The target is a bacterial protein, or possibly one domain of it, annotated as containing a plant heme peroxidase family domain. Its site is a largely hydrophobic face of helices and adjoining loops, drawn from both ends of the chain.

Target sequence: MMLDKAQLLGLTAPEMTVLVGGMRALGISSDNNGVFTETPGKLTNDFFVNLLDMNVEWKPSAKKVYEATDRSTGDKVRTATRVDLVFGSNSQLRALAEVYASDDGKEKFVNDFISAWNKVMNADLL

The starting binder is an antibody Fv: VH: QVHLQQSGAELLRPGTSVKMSCKASGYNFIGGLHGWTKQRPGHGLEWIGDIPPLFNTINYNEKFKGKATLTADKSSSTAYMQFSSLTSEDSAIYYCARWGLSLESFELKYYWGQGTSVTVSS VL: DIILTQDELSNPVTSGESVSISCRSSKSLLSDDGDTYLNWFLQRPGQSPQLLIYLVRHRNSGVSDRFSGSGSGTDFTLEISRVKAEDVGVYYCQQLYNGKRTFGGGTKLEIK

Predicted starting complex, target first:
Amino acid sequence: MMLDKAQLLGLTAPEMTVLVGGMRALGISSDNNGVFTETPGKLTNDFFVNLLDMNVEWKPSAKKVYEATDRSTGDKVRTATRVDLVFGSNSQLRALAEVYASDDGKEKFVNDFISAWNKVMNADLL
Amino acid sequence: QVHLQQSGAELLRPGTSVKMSCKASGYNFIGGLHGWTKQRPGHGLEWIGDIPPLFNTINYNEKFKGKATLTADKSSSTAYMQFSSLTSEDSAIYYCARWGLSLESFELKYYWGQGTSVTVSS
Amino acid sequence: DIILTQDELSNPVTSGESVSISCRSSKSLLSDDGDTYLNWFLQRPGQSPQLLIYLVRHRNSGVSDRFSGSGSGTDFTLEISRVKAEDVGVYYCQQLYNGKRTFGGGTKLEIK
Repeated sequence: MMLDKAQLLGLTAPEMTVLVGGMRALGISSDNNGVFTETPGKLTNDFFVNLLDMNVEWKPSAKKVYEATDRSTGDKVRTATRVDLVFGSNSQLRALAEVYASDDGKEKFVNDFISAWNKVMNADLL
Repeated sequence: QVHLQQSGAELLRPGTSVKMSCKASGYNFIGGLHGWTKQRPGHGLEWIGDIPPLFNTINYNEKFKGKATLTADKSSSTAYMQFSSLTSEDSAIYYCARWGLSLESFELKYYWGQGTSVTVSS
Repeated sequence: DIILTQDELSNPVTSGESVSISCRSSKSLLSDDGDTYLNWFLQRPGQSPQLLIYLVRHRNSGVSDRFSGSGSGTDFTLEISRVKAEDVGVYYCQQLYNGKRTFGGGTKLEIK
């Protein structure tokens, strides 16, 4: 489970949340899954905003890959992994994702990401 | 498959400079922290510094400030280290290493290059 | 500056036996966040170093359960049970304190 893996890294749930959302905003992915932003490389909160988009429906599309389709047009608009989608489905993690998706959460997200990144990278954890 | 390919061996004269490269493949370059380590024959490992391509917040060992210069080129996925004013004490193997979060497994991964041998002789 | 001291092993180790490798720090490595940033690396002959243990006791992915780490504050130990030929090399402890990294001098493990 992701919360157990975060504890092994010495990370809190908010730290895990911003690391995933921030690294996805930077375009860090295999096969572009979870990269929900039009500006990969910039630390926007787009991951959270687009994860929580009520106008899309998520369905499995391939082994360990999920696909979002726009409910009104039927167009395929995004792809993700289960790691990404847990922030929309798990009650604790969704609450955190909602904080970071808000307009008021943009500055908090950036600051929290930088803090979590420095913690993980400076600790030489792996 | 993650791979760090370092530039080839260097034979140099004292007082010159050298720039070593470490090309990354098999992962997203900006998602990690890239570090450099010196190992002289019969000596242990000595950390030189590290650079996160994302933030350009370079962290140097005080011993190497002014001696080493770390840079990163995002477009070529290559980290560089330049040494200036070479002396015989700079003869060593220099390793690049990378660690970063894998979002596929939610684990930190640590990878090393093969090393670059530098020989400084009069 | 933090200095990490590693003792030498007095004799080559018999295959199948256990060995303990020590690392002592000149300062406590306990961070204000409650974690202790001490890692162990193995460098096999002719190879680059590889991470074995992080945060004192956590095995890196793919590392045998024959390796275990322990310790706190200034005194740390790497235990290797049922030593095999593949374990030959130099073992380094490494610390991170205030964003600076230091390696111990290394402990060479040989098998007779």

Binder residues carry H: (heavy chain) or L: (light chain), and target residues have no prefix. Numbering runs sequentially along each chain. All structures and effects here are computed, not measured. The starting sequence serves as the initial working design.

The first variant is H:Gly32→Leu/H:Glu104→Tyr. The glycine, in CDR-H1, grazes Trp117, and the glutamate, in CDR-H3, hydrogen-bonds to Ser30. Predicted affinity comes out far behind the working design. The model cannot place this variant reliably. Crowding at position 32 or loss of the glutamate's polar contact could be responsible, but the two cannot be separated.

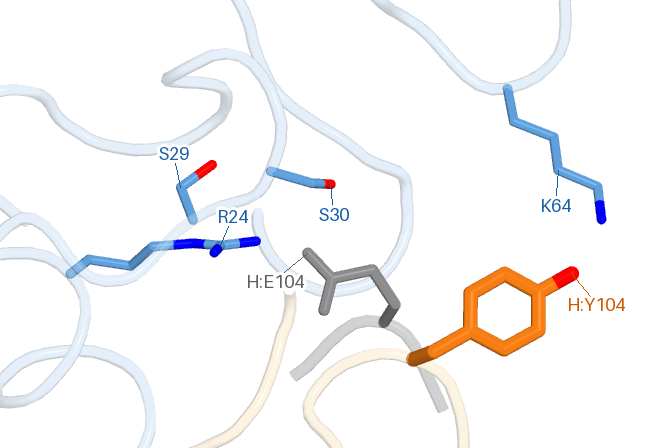
H:Glu104→Tyr laid onto the earlier pose near Arg24, Ser29, Ser30 and Lys64, with the old side chain gray, the new one orange and target residues blue. Dashes in these pictures mark polar contacts in a single prediction; the text counts only contacts that most of the models share.

H:Gly32→Met/H:Leu108→Tyr changes the same glycine along with a CDR-H3 leucine that rests on Leu9. Per the model, the pair probably impairs recognition of the target. Again no trustworthy pose emerges. Both variants with a large side chain at H:32 fare poorly, which suggests limited room, though each carries a second mutation.

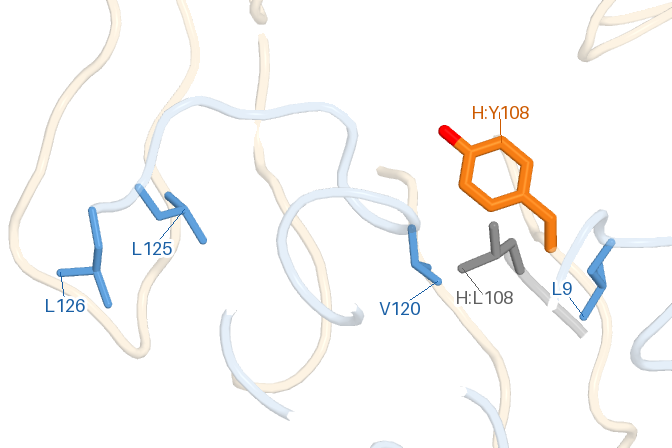
H:Leu108→Tyr with Leu9, Val120, Leu125 and Leu126.

H:Leu54→Met alters a CDR-H2 residue lying against Leu26 and Phe113. The predicted verdict is an equivalent binder, and the leucine stays. Methionine keeps Leu26 and trades Phe113 for Trp117, apparently exchanging one nonpolar contact for another of similar worth.

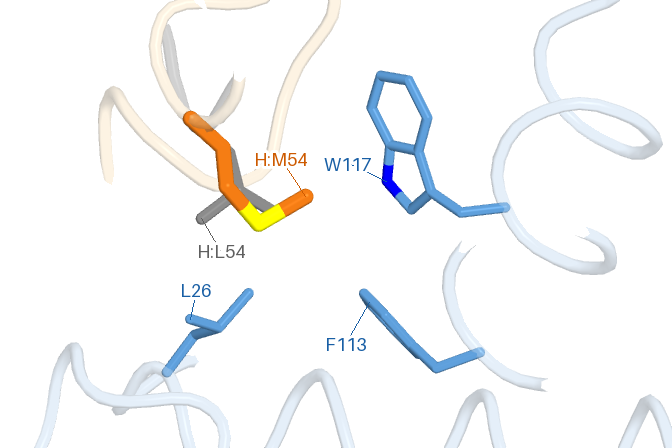
H:Leu54→Met with Leu26, Phe113 and Trp117.

H:Gly31→Ile adds a branched side chain where CDR-H1 skims Met23, Ile28, Trp117 and Met121. This binder is a far weaker predicted hit than the working design, and its pose is uncertain. The surroundings are hydrophobic, but isoleucine may be the wrong shape for the gap, or may resist a backbone conformation that glycine adopts easily.

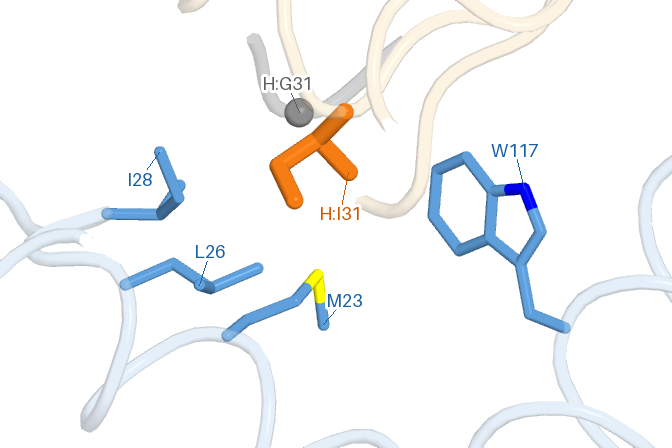
H:Gly31→Ile with Met23, Leu26, Ile28 and Trp117.

L:Ser31→Arg replaces a CDR-L1 serine that has no consistent contact with the target. Owing to this mutation, the modelled complex strengthens greatly, and the variant becomes the working design. The arginine packs against Ala123. Nearby, L:Asp33 gains a backbone hydrogen bond to Lys119, while L:Tyr37 settles against Val120 and hydrogen-bonds to its backbone. The long side chain seems to reach the target's C-terminal tail and help seat the whole loop.

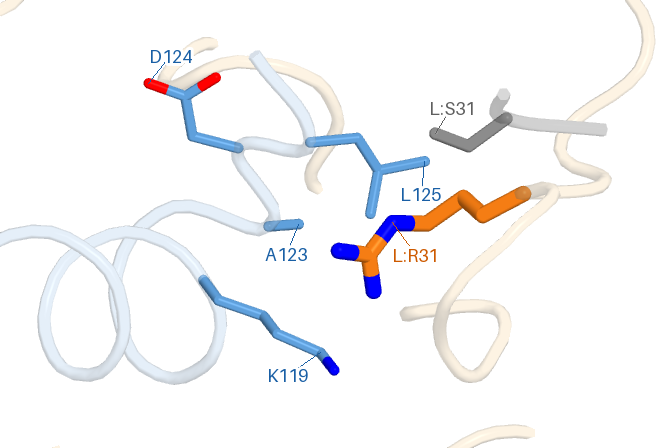
L:Ser31→Arg with Lys119, Ala123, Asp124 and Leu125.

H:Gly31→Arg returns to the heavy-chain glycine beside Met23, Ile28, Trp117 and Met121. Computed affinity falls far behind the working design, with no dependable pose. Arginine would bring both bulk and charge into a close, nonpolar space, a plausible reason for the loss.

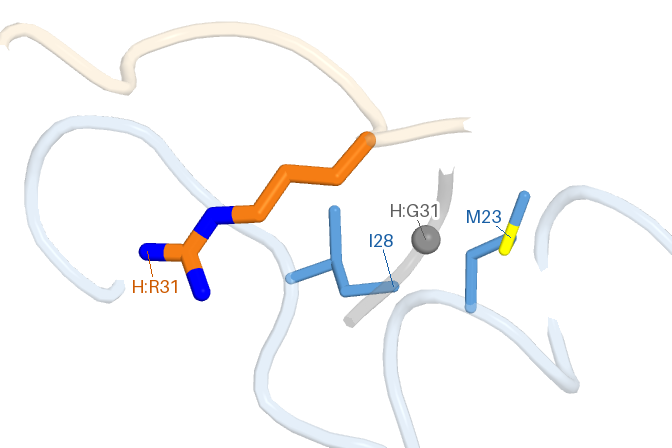
H:Gly31→Arg laid onto the earlier pose beside Met23 and Ile28.

H:Ile30→Leu moves a branch point in a CDR-H1 residue that now only brushes Leu26. The model suggests that recognition is left intact, and isoleucine is retained. Leucine lightly touches Leu26 and Ile28, and H:Asn28 gains a hydrogen bond to the Gly27 backbone. Such loose contact probably gives little reason to prefer either isomer.

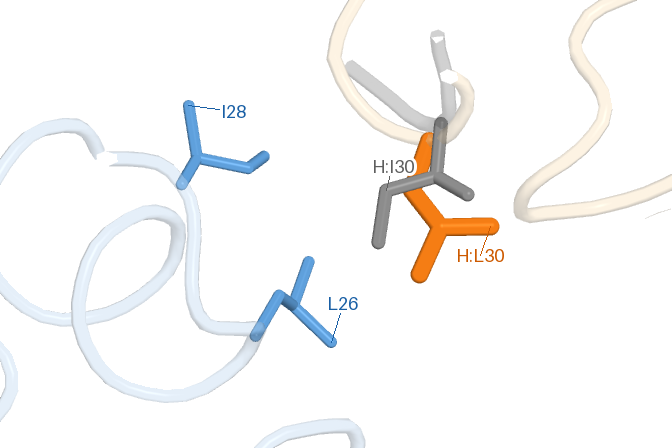
H:Ile30→Leu with Leu26 and Ile28.

L:Asn98→Asp puts a charge on a CDR-L3 residue whose backbone hydrogen-bonds to the backbones of Asn122 and Ala123. The computed verdict is an impaired binder. Aspartate loses those bonds and merely grazes Asp124. L:Arg101 takes over from H:Trp99 in bonding to the Met121 backbone, while the L:Arg31 contact with Ala123 and the L:Asp33 bond to Lys119 disappear. Repulsion from Asp124 may be unsettling the tail.

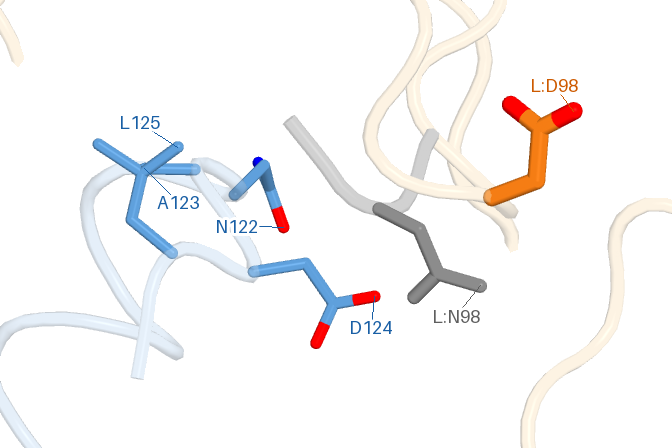
L:Asn98→Asp with Asn122, Ala123, Asp124 and Leu125.

H:Phe106→Trp enlarges a CDR-H3 ring nestled among Met2, Lys5, Ala6, Leu9, Leu11, Met16 and Val20. The resulting binder is a stronger predicted hit and becomes the working design. Tryptophan keeps all those neighbours and also reaches Leu19, so the larger ring probably fills this hydrophobic pocket more completely.

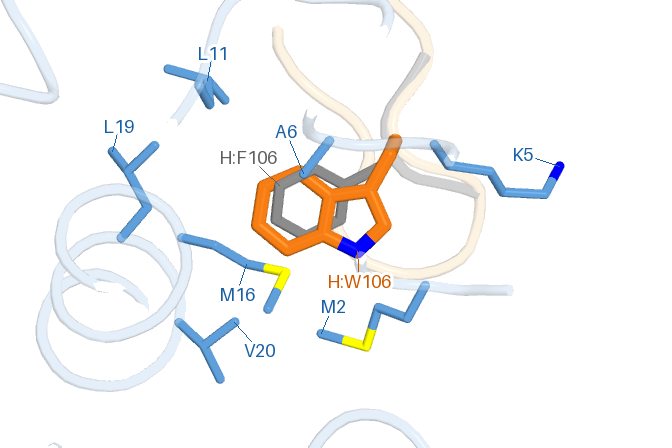
H:Phe106→Trp with Met2, Lys5, Ala6, Leu11, Met16, Leu19 and Val20.

H:Leu103→Phe/L:Asn98→Asp changes a CDR-H3 leucine packed against Val20 and Met23, together with the asparagine that pairs with Asn122 and Ala123 and now also touches Leu125. With these mutations, the modelled complex weakens sharply. Phenylalanine adds Leu19 to the leucine's contacts, but aspartate has no stable partner, and the same H:Trp99, L:Arg31 and L:Asp33 interactions vanish as before. The aspartate likely explains part of the loss, while the phenylalanine's share is unresolved.

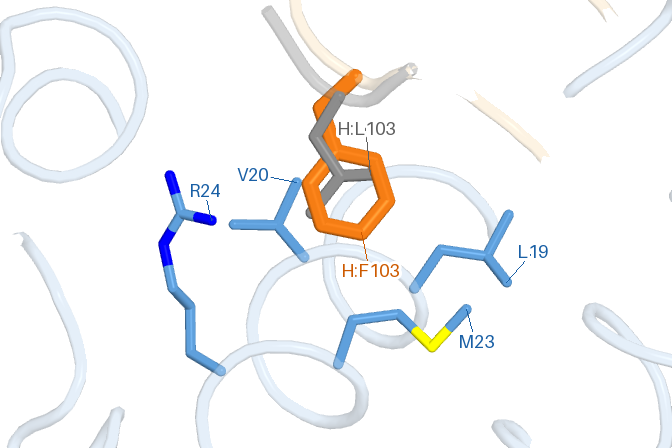
H:Leu103→Phe with Leu19, Val20, Met23 and Arg24.

L:Asp33→Asn removes the charge from the CDR-L1 residue whose backbone bonds to Lys119. Predicted affinity comes out even with the working design, which keeps its aspartate. Asparagine makes only glancing contact with Gly10 and Lys119, so neither the charge nor that particular bond appears essential.

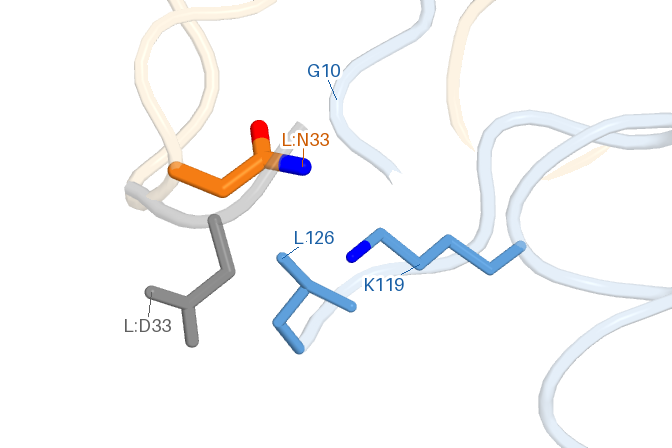
L:Asp33→Asn with Gly10, Lys119 and Leu126.

H:Gly31→Asn/H:Leu103→Ile changes the glycine that skims Met23, Ile28, Trp117 and Met121, and the leucine on Val20 and Met23. According to the model, the pair probably enhances recognition, and both mutations enter the working design. Asparagine packs against Ile28, and isoleucine keeps the leucine's partners. H:Leu33 also gains contact with Trp117, and H:Leu101 with Met23. Neither mutation can be credited alone. Still, H:31 evidently can accept a side chain, and compact, uncharged asparagine may fit where β-branched isoleucine and long arginine do not.

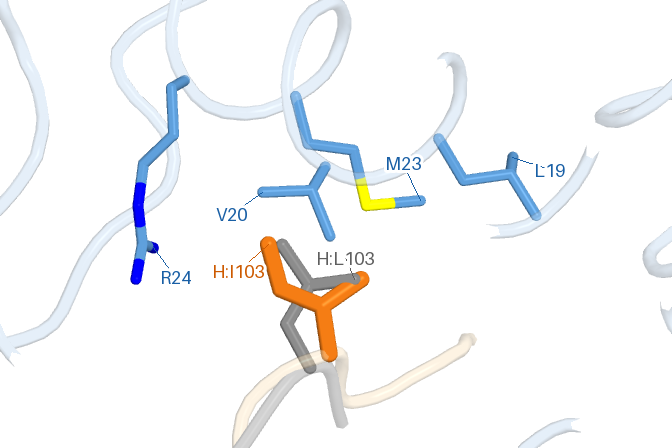
H:Leu103→Ile with Leu19, Val20, Met23 and Arg24.

H:Leu54→Pro/H:Gly100→Phe replaces the leucine on Leu26 and Phe113 and a CDR-H3 glycine just touching Met121. The model's verdict is an equivalent binder, so neither mutation is kept. Proline loses steady contact, and phenylalanine still only grazes Met121. H:Pro53 meets Trp117, and hydrogen bonds form from H:Asn28 to the Gly27 backbone and from H:Asn56 to Asn118. Meanwhile H:Leu33 leaves Trp117 and Met121, and L:His58 leaves Leu8. The gains and losses seem to cancel.

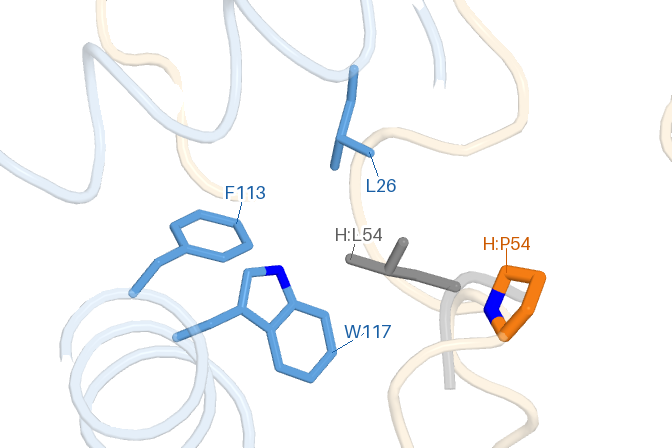
H:Leu54→Pro with Leu26, Phe113 and Trp117.

L:Leu96→Tyr places an aromatic ring where CDR-L3 packs against Asn122 and Ala123. This binder is a weaker predicted hit than the working design. Tyrosine keeps only Asn122. L:Arg31 loses its packing on Ala123 and its bond to the Asp124 backbone, and L:Asp33 loses its bond to Lys119. New contacts of H:Leu33 with Ala123, H:Leu101 with Val120 and L:Tyr54 with Leu9 do not compensate. The ring may push the tail away from CDR-L1.

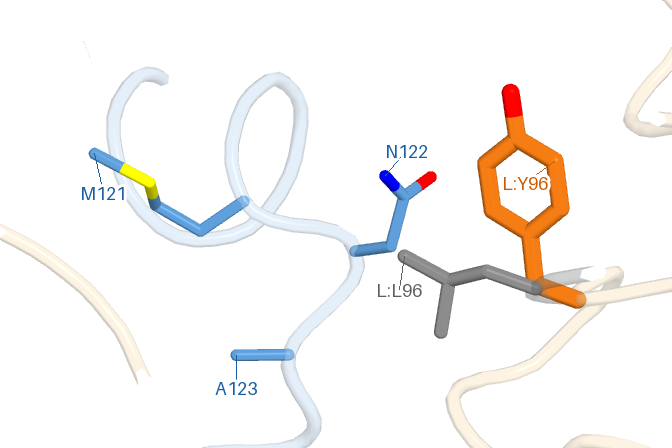
L:Leu96→Tyr with Met121, Asn122 and Ala123.

H:Asn31→Gly/L:Arg31→Asp removes the asparagine on Ile28 and reverses the charge of the arginine, which by now both packs against Ala123 and hydrogen-bonds to the backbones of Ala123 and Asp124. Owing to the pair, the complex is expected to weaken. Glycine returns to its faint contacts, and the aspartate finds no lasting partner. L:Asp33 swaps its backbone bond to Lys119 for a salt bridge, while H:Leu101 leaves Met23 and L:Asp35 leaves Leu9. The arginine's earlier effect suggests that its removal matters, though the reversion may also contribute.

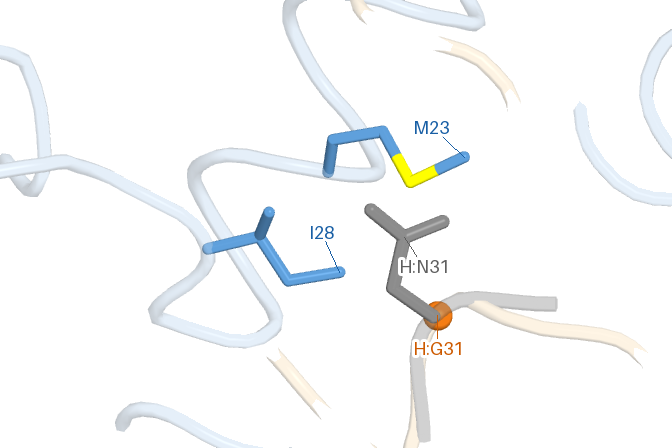
H:Asn31→Gly with Met23 and Ile28.

L:Arg101→Lys shortens a basic CDR-L3 residue that by this point has only slight contact with Met121. Computed affinity is level with the working design, and arginine stays. Lysine makes no persistent contact, consistent with a position that contributes little in this pose.

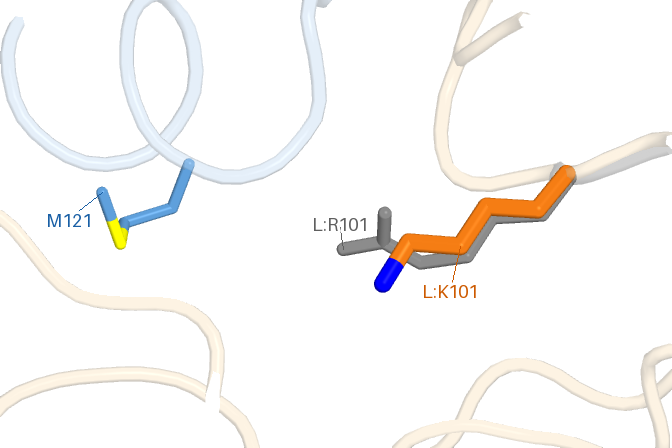
L:Arg101→Lys with Met121.

The best design overall carries H:Gly31→Asn/H:Leu103→Ile/H:Phe106→Trp/L:Ser31→Arg. It is predicted to bind far better than the starting Fv, and its interface is modelled with confidence.

Final sequence: VH: QVHLQQSGAELLRPGTSVKMSCKASGYNFINGLHGWTKQRPGHGLEWIGDIPPLFNTINYNEKFKGKATLTADKSSSTAYMQFSSLTSEDSAIYYCARWGLSIESWELKYYWGQGTSVTVSS VL: DIILTQDELSNPVTSGESVSISCRSSKSLLRDDGDTYLNWFLQRPGQSPQLLIYLVRHRNSGVSDRFSGSGSGTDFTLEISRVKAEDVGVYYCQQLYNGKRTFGGGTKLEIK

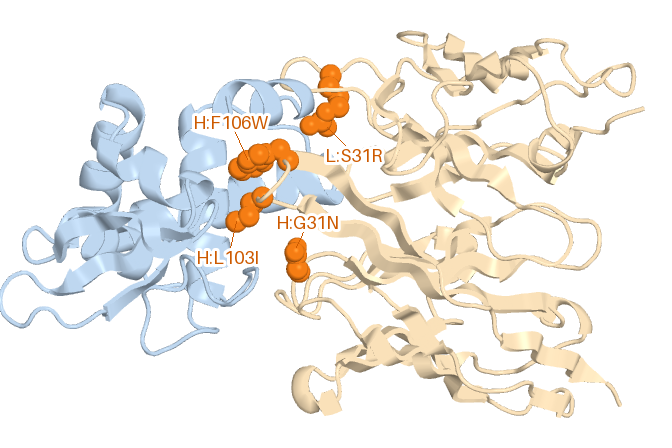
The final complex, with the target pale blue, the binder pale orange and side chains that differ from the start as orange spheres.

The predictions favor a binder that fills the target's hydrophobic face with the heavy chain and holds its C-terminal tail mainly with the light chain. H:106 favors a large aromatic, tryptophan over phenylalanine, in the pocket running from Met2 to Val20. Aliphatic residues at H:101 and H:103 cover Met23 and Val20, and H:Leu33 and H:Phe55 cover Trp117. Asparagine at H:31 suits Ile28, although its benefit is seen only together with H:Ile103. H:Glu104 supplies a salt bridge to Arg24.

At the tail, the predictions favor hydrogen bonds to the target's backbone. Arginine at L:31 gives the clearest single gain, supported by neutral L:Asn98, L:Tyr37 and H:Trp99, with leucine at L:96 packing alongside. H:30, H:54, L:33 and L:101 tolerate the conservative changes tried. The choices to avoid are isoleucine or arginine at H:31, tyrosine at L:96 and aspartate at L:98. Bulk at H:32 and aspartate at L:31 also look unfavorable, though that evidence comes only from paired mutations.